Student: How does this minibinder sit on its target, a GGDEF domain-containing protein from Pseudidiomarina?

Target: MTEQKIYEQELERLSITDELTGVYNRRYFMQQLEQLVVRFTPSTQAVVAIFDIDYFKQINDNYGHAEGDAVLCRLAQFMQQQLRPGDIFARTGGEEFGLLLHRTNAADAKRRLNAIRILVNELEFVPSTGIEQPYRVSATIGLTNVHVDDDKDSVLYRADHALYFGKNKGRNCVIWADDEADADVG

Starting binder: SNRERARVLARKYIALVAQGNPPKAEVQALYDQVDAAKKETEAAGELTENMRFTYDHMLYQLSQ

Predicted structure:
């Protein structure tokens, strides 16, 4: 392997991954989402989801930013182990992750992500100081299937709106944007 | 209870996955425990949708 090839591979890794967690970064996620919607056909099945850690600010406030970073890293590694090799998992914000799930419908994706959410809630975190009680975290997930004639912004809007609804419904849940049963709990 | 058993198995699964490359014998042993727990919980009429999908996810992952 040439020195130039090694250098080019390292530059690419730095450009597409989140430095803290090692998962894909926001730029790569948006590029992959753009390619998905541009190449989308009536036979394509894909789901876009936004995963947000519940009360992440309180974790930082209670335990410090180093502990918040440790939570992000551990959740990111656990999520990668639960996802398929072709799935795209990226950090898109401070406490927010994006998912592109291929070859799946929204109902199957919701069941799969709900199972993963339950497992995430069973993780135990021991504060890095080691003198405080273990704690647990939860996540809220908003998802949508991709539609014919979507663009990147319309897909993200629906997923984000579902996430927002899930946060208002009580957090620690998975909301499908088109699922009126989930939307009409009141 | 079957709910508590599900939580215990979920935590065993988390610990196994954290090893990164667990021995095949441990993977198989946990698979058998989860499969038995799912079948017994279903036979008792206590298997909720959340339990079913969580058990199914773990079984799928452990079979890889």
């Amino acid at each position: 392997m040439t020195e130039q090839k090694i250098y080019e591979q390292e530059l690419e890794r730095l450009s597409i991954t989140d430095e803290l967690t090692g998962v894909y970064n926001r730029r790569y996620f948006m590029q992959q989402l753009e390619q998905l919607v541009v190449r989308f056909t009536p036979s394509t099945q894909a789901v876009v989801a936004i995963f947000d850690i519940d009360y992440f600010k309180q974790i930082n406030d209670n335990y410090g930013h180093a502990e918040g970073d440790a939570v992000l890293c551990r959740l990111a590694q656990f999520m990668q182990q639960q996802l398929r090799p072709g799935d795209i998992f990226a950090r898109t914000g401070g406490e927010e992750f994006g998912l592109l799930l291929h070859r799946t419908n929204a109902a199957d994706a919701k069941r799969r992500l709900n199972a993963i959410r339950i497992l995430v809630n069973e993780l135990e975190f021991v504060p890095s100081t080691g003198i405080e009680q273990p704690y647990r975290v939860s996540a809220t997930i908003g998802l949508t299937n991709v539609h014919v004639d979507d663009d990147k912004d319309s897909v993200l809007y629906r997923a984000d709106h579902a996430l927002y609804f899930g946060k208002n419904k009580g957090r620690n849940c998975v909301i499908w944007a088109d699922d009126e049963a989930d939307a009409d709990v009141g | 209870s079957n709910r508590e058993r599900a939580r215990v198995l979920a935590r065993k699964y988390i610990a196994l996955v954290a090893q990164g490359n667990p021995p095949k014998a441990e993977v198989q042993a946990l698979y058998d425990q989860v499969d038995a727990a799912k079948k017994e919980t279903e036979a008792a009429g206590e298997l909720t949708e959340n339990m079913r999908f969580t058990y199914d996810h773990m079984l799928y992952q452990l079979s890889q």

Tutor: All structures and outcomes here are computed rather than measured, with each edit's effect inferred from a modelled interface. The binder lays helix 1 against target F78, Q81, Q82, L119, E122 and L123, while helix 3 runs along R111 to L119 and also reaches Q82. The binder has 64 residues, so any higher number belongs to the target. Each variant is built on the incumbent, the best design so far, and compared with it.

Student: Binder T54 rests against target L119. With T54S, is the binder predicted to become less sticky?

Tutor: Yes, much less sticky, and it cannot be placed reliably. Serine keeps the hydroxyl but lacks the methyl group, which suggests that nonpolar contact matters here.

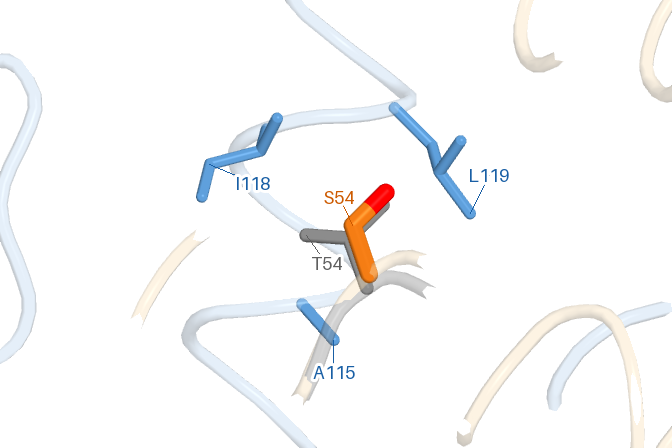
T54S is overlaid on the incumbent's pose near target A115, I118 and L119, with the old side chain gray, the new one orange and target residues blue. Each close-up shows one of several predicted models, with close polar atoms joined by dashes; a bond that most other predictions lack is treated as absent in the text.

Student: Binder R7 forms a salt bridge with target E122, close to positive R136, and I14 touches F78, E122 and L123. If we make R7Q+I14L, do we lose predicted affinity?

Tutor: No, it is about the same, so the incumbent stays. Q7 hydrogen-bonds to E122, and L14 keeps isoleucine's partners. Each seems to cover the old residue's job, one polar and one hydrophobic.

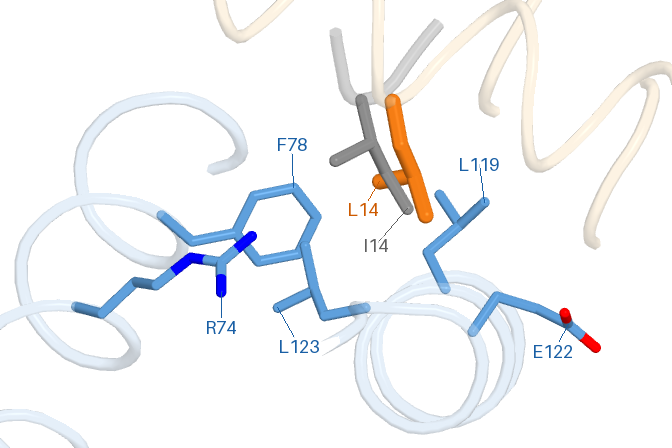
I14L is shown among target F78, E122 and L123.

Student: Does R7K, replacing that same partner of E122, weaken modelled binding?

Tutor: Yes, greatly, and no dependable pose emerges. Lysine is still positive, so charge alone seems insufficient. Arginine and glutamine may offer a hydrogen-bonding geometry that lysine lacks, though that is only a guess.

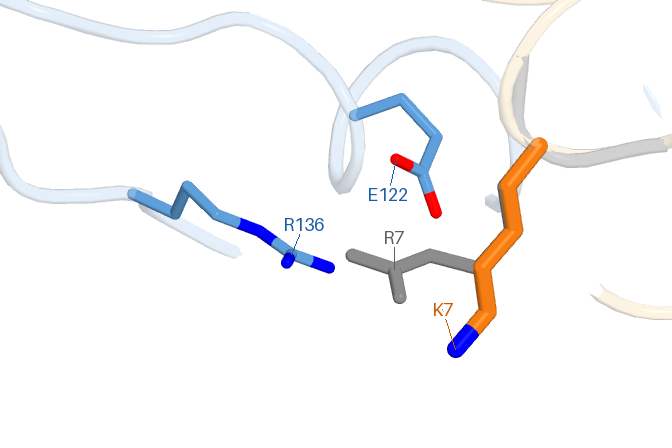
R7K is overlaid on the incumbent's pose beside target E122 and R136.

Student: Binder Y13 and H57 both hydrogen-bond to target Q82. Y13 also lies against L119, and H57 against A115 and I116. With Y13E+H57Y, should we expect a less sticky binder?

Tutor: Yes, far less sticky, with its placement uncertain. Glutamate removes a ring beside L119, and tyrosine may be too long for histidine's spot. Either edit could be responsible.

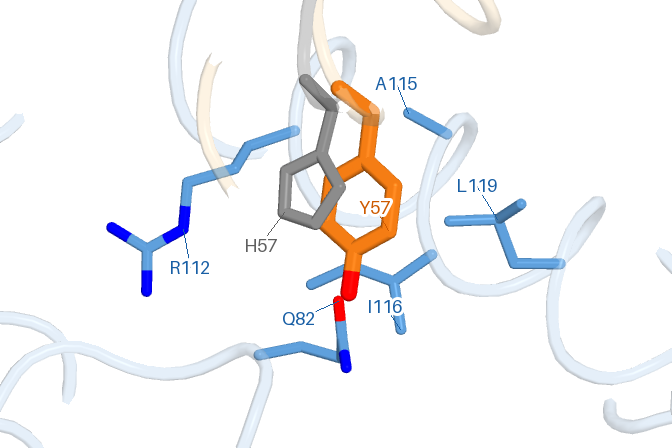
H57Y is overlaid on the incumbent's pose near target Q82, A115 and I116.

Student: Binder I14 nestles against target F78, E122 and L123. If we make I14A, do we lose affinity?

Tutor: Yes, predicted affinity falls steeply, and the binder has no clear position. Alanine is probably too short to cover this largely hydrophobic patch, which isoleucine and leucine both reach.

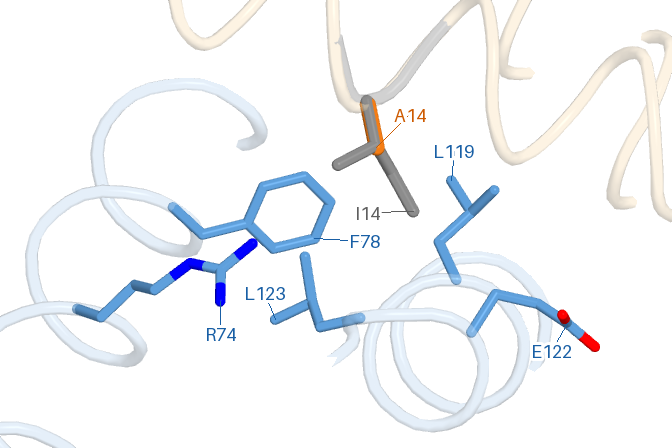
I14A is overlaid on the incumbent's pose among target F78, E122 and L123.

Student: Binder Q61 touches target Q82 and hydrogen-bonds to its backbone. Does Q61Y weaken binding?

Tutor: Yes, predicted binding is far weaker, with no trustworthy pose. A rigid aromatic ring may be unable to approach the backbone as a slim, flexible glutamine does.

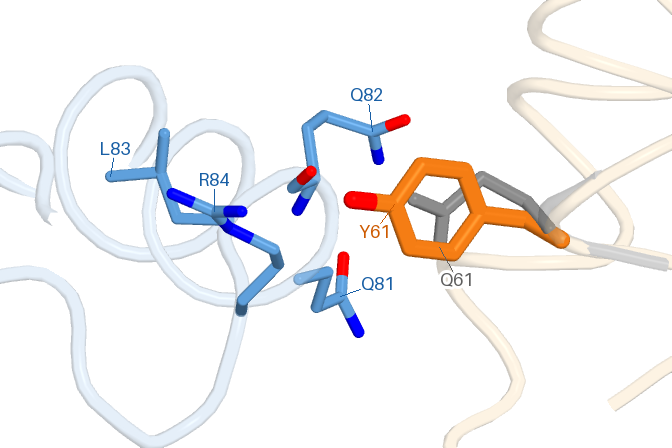
Q61Y is overlaid on the incumbent's pose beside target Q81, Q82 and R84.

Student: Binder F53 leans on target R111, and T54 on L119. With F53I+T54Y, does the binder become less sticky?

Tutor: No, it is predicted to be about equally sticky, and the incumbent stays. I53 touches R111, N114 and A115, while Y54 meets A115 and I118. Binder A10 gains packing against E122, but N50 loses its hydrogen bond to N114 and Q61 its packing against Q82. The gains and losses may cancel.

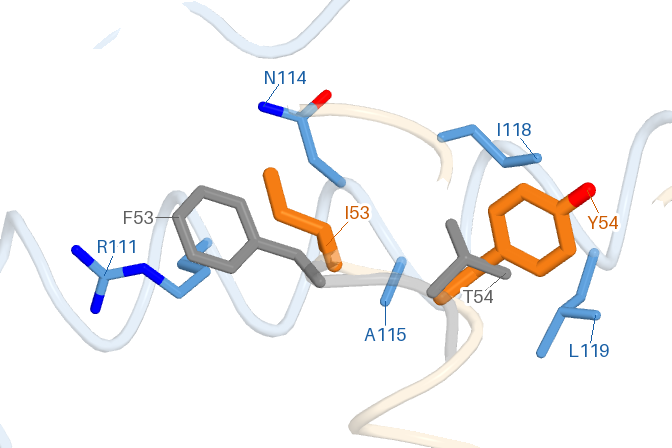
F53I+T54Y is shown against target R111, N114, A115, I118 and L119.

Student: Binder R7 pairs with target E122, while V17 touches Q81 and makes a backbone hydrogen bond to it. If we make R7T+V17I, do we lose affinity?

Tutor: Yes, computed affinity drops sharply, and the pose is unresolved. Threonine may be too short to reach E122, or isoleucine may crowd Q81. The pair cannot separate these explanations.

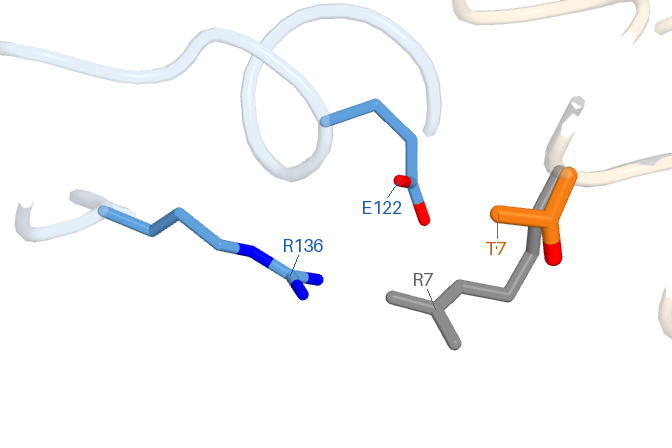
R7T is overlaid on the incumbent's pose near target E122 and R136.

Student: Binder A10 only grazes target L119 and E122, and T54 sits against L119. Does A10I+T54W weaken binding?

Tutor: Yes, severely in the prediction, which offers no reliable placement. Branched isoleucine or bulky tryptophan might fit poorly around L119. Tyrosine is tolerated at 54 alongside F53I, so a ring there is not necessarily the trouble.

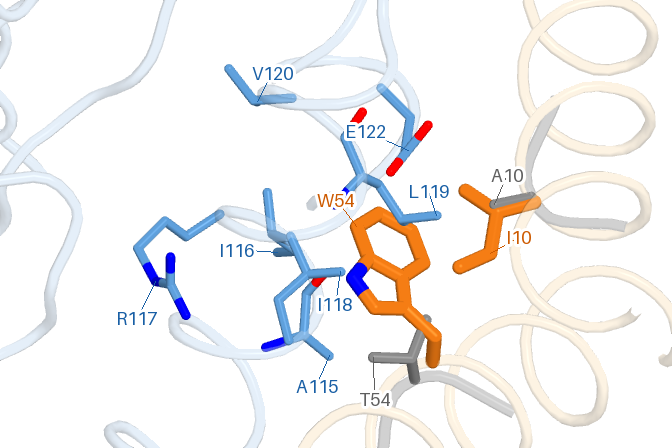
A10I+T54W is overlaid on the incumbent's pose near target A115, I118, L119 and E122.

Student: Binder N50 hydrogen-bonds to target N114 and touches I118. With N50W, does the modelled binder become less sticky?

Tutor: Yes, much less. It also takes a different pose, with W50 against target H161, A162, F165, A177, E180 and A181. Tryptophan may be too large for the original site, and its new contacts elsewhere do not amount to a better interface.

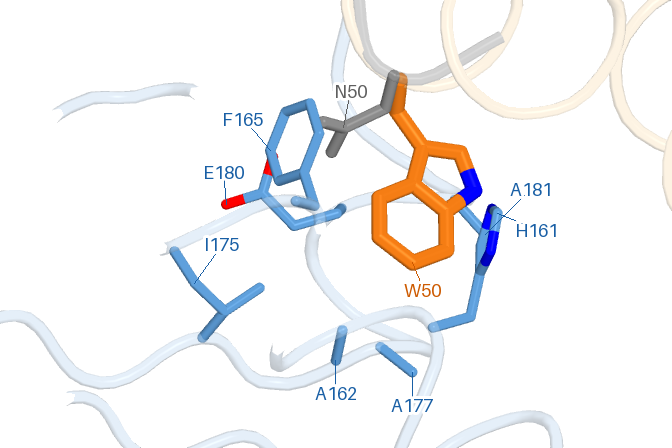
N50W is shown near target H161, F165 and E180, with the old binder overlaid on the new pose.

Student: Binder R11 forms a salt bridge with target E122, near R136, and F53 touches R111. If we make R11E+F53H, do we lose affinity?

Tutor: Yes, predicted affinity falls a long way, leaving the pose in doubt. E11 could repel E122, or histidine could be a poor partner for R111, but this variant isolates neither edit.

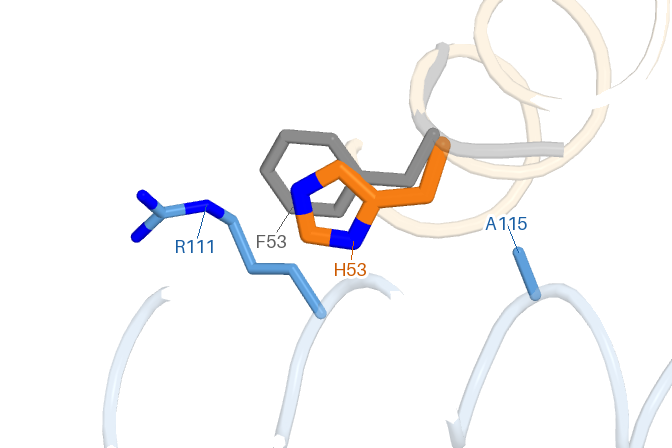
F53H is overlaid on the incumbent's pose beside target R111 and A115.

Student: Binder Y13 hydrogen-bonds to target Q82 and lies across Q82 and L119. Does Y13D weaken binding?

Tutor: Yes, the predicted loss is large, and no convincing pose remains. Aspartate probably cannot span both partners, and it brings a charge near leucine. Both variants with an acid at 13 fare badly, and here the edit acts alone.

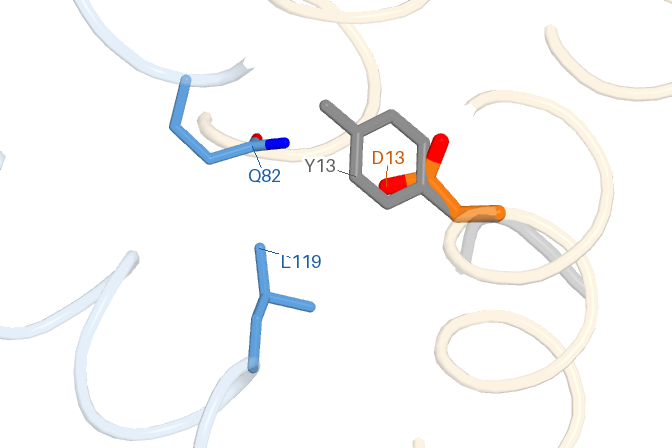
Y13D is overlaid on the incumbent's pose beside target Q82 and L119.

Student: Binder A10 hardly reaches target L119 and E122, while T54 contacts L119. With A10M+T54V, does the binder become less sticky?

Tutor: No, it is predicted to become stickier, and this variant is the new incumbent. M10 lies across I118, L119 and E122, and V54 meets A115, I118 and L119. Flexible methionine plausibly fills space that alanine leaves empty, while valine keeps threonine's shape with a methyl replacing the hydroxyl. Both suit a hydrophobic surface, but the credit belongs to the pair.

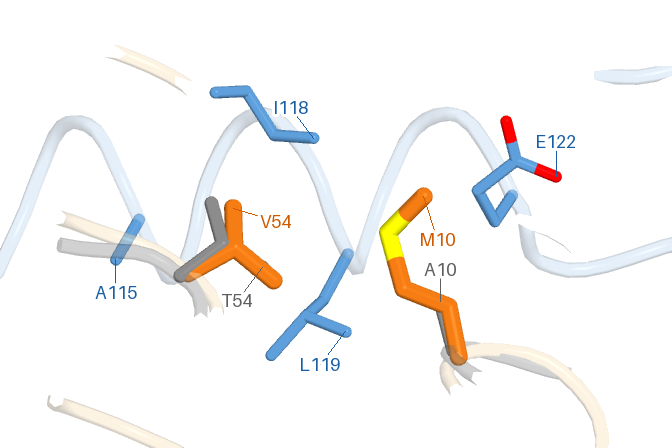
A10M+T54V is shown against target A115, I118, L119 and E122.

Student: In that incumbent, F53 still rests on target R111. If we make F53D, do we lose affinity?

Tutor: No, we gain predicted affinity, so F53D joins A10M+T54V in the incumbent. D53 touches R111 and A115 and hydrogen-bonds to N114. Elsewhere, binder Y60 meets target R84, Q61 moves its hydrogen bond from the backbone of Q82 to that of Q81, and V54 loses its packing against L119. The bond to N114 and a negative charge near R111 may explain the gain, although no salt bridge appears.

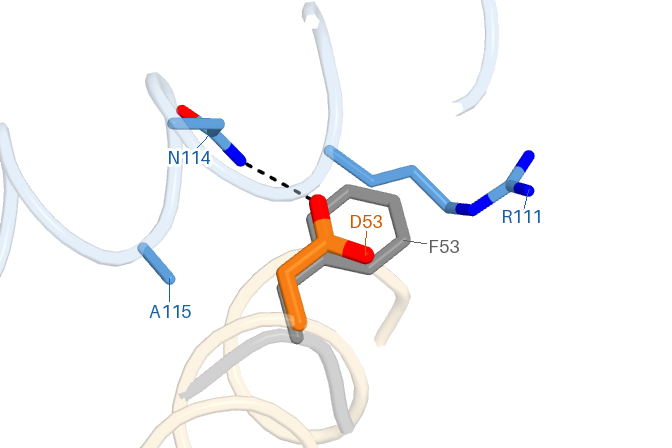
F53D is shown beside target R111, N114 and A115.

Student: Binder D53 now engages target R111, N114 and A115. Does D53E weaken binding?

Tutor: No, predicted binding looks essentially unaffected, and the incumbent keeps D53. E53 retains the R111 contact and the hydrogen bond to N114, though not the A115 contact. Either acid seems to serve, despite the difference in length.

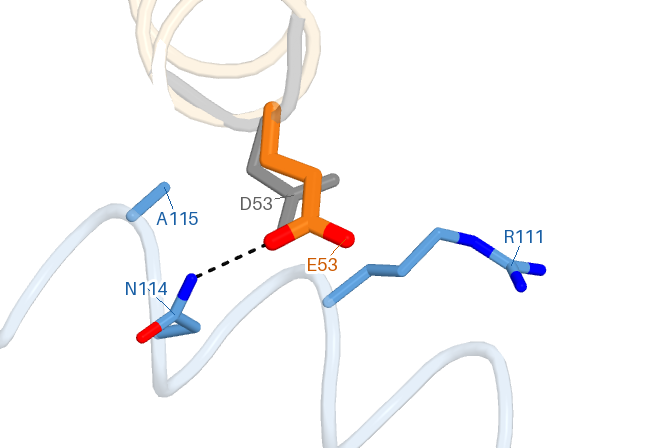
D53E is shown beside target R111, N114 and A115.

Student: Binder R11 now forms salt bridges with target E122 and E124, near R136, while N50 hydrogen-bonds to N114 and touches I118. With R11E+N50G, does the binder become less sticky?

Tutor: No, it is modelled as about equally sticky, and neither edit is carried forward. E11 sits near the like charge of E122, and G50 only brushes N114 and I118. The contacts do not explain why this costs so little, and the result cautions against blaming R11E alone for the drop with R11E+F53H.

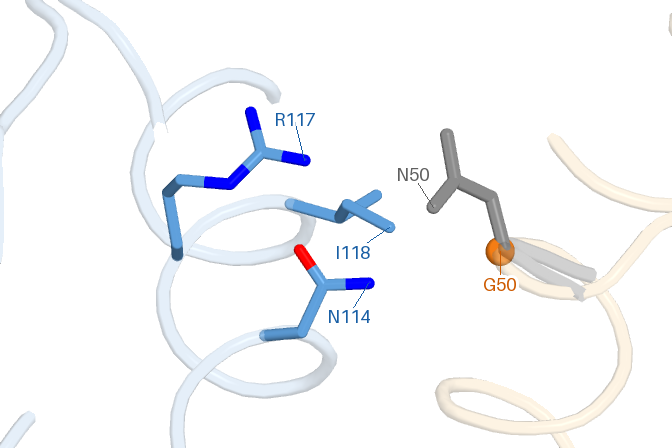
N50G is shown near target N114, R117 and I118.

Student: Which design comes out best overall?

Tutor: The one carrying A10M+F53D+T54V. It is predicted to bind far better than the starting design, with a confidently modelled interface.

Final binder: SNRERARVLMRKYIALVAQGNPPKAEVQALYDQVDAAKKETEAAGELTENMRDVYDHMLYQLSQ

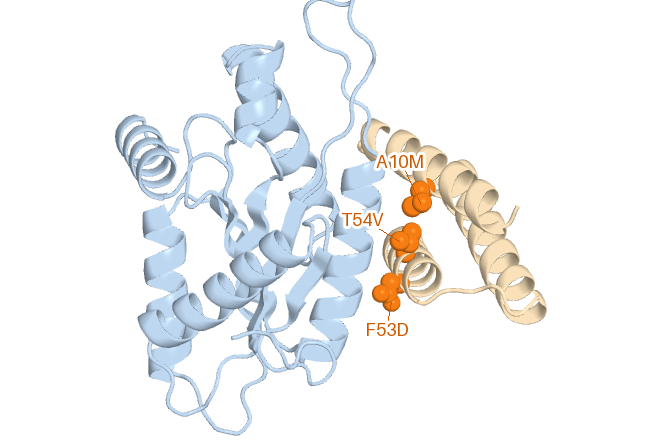
The final complex has the target in pale blue, the binder in pale orange and the side chains from A10M+F53D+T54V as orange spheres.

Student: So what does this target want from a binder?

Tutor: The predictions favor a hydrophobic centre with well-matched polar edges. Binder M10 and V54, supported as a pair, cover target A115, I118 and L119, while isoleucine or leucine at 14 covers F78 and L123. Around target Q81 and Q82, they favor keeping the ring and hydrogen bond of binder Y13 and the amide of Q61. H57 and V17 contact that region too, though neither is tested alone.

Position 53 does best with an acid that hydrogen-bonds to target N114 beside R111. Position 7 seems to need a partner for E122, either arginine or, alongside I14L, glutamine. Binder R11 and N50 look more dispensable, at least when changed together in the best design.

The predictions disfavor shrinking the hydrophobic contacts, as in I14A and T54S, along with an acid at 13, bulky rings at 50 or 61, and lysine at 7. On this surface, even a conservative edit can carry a large predicted cost.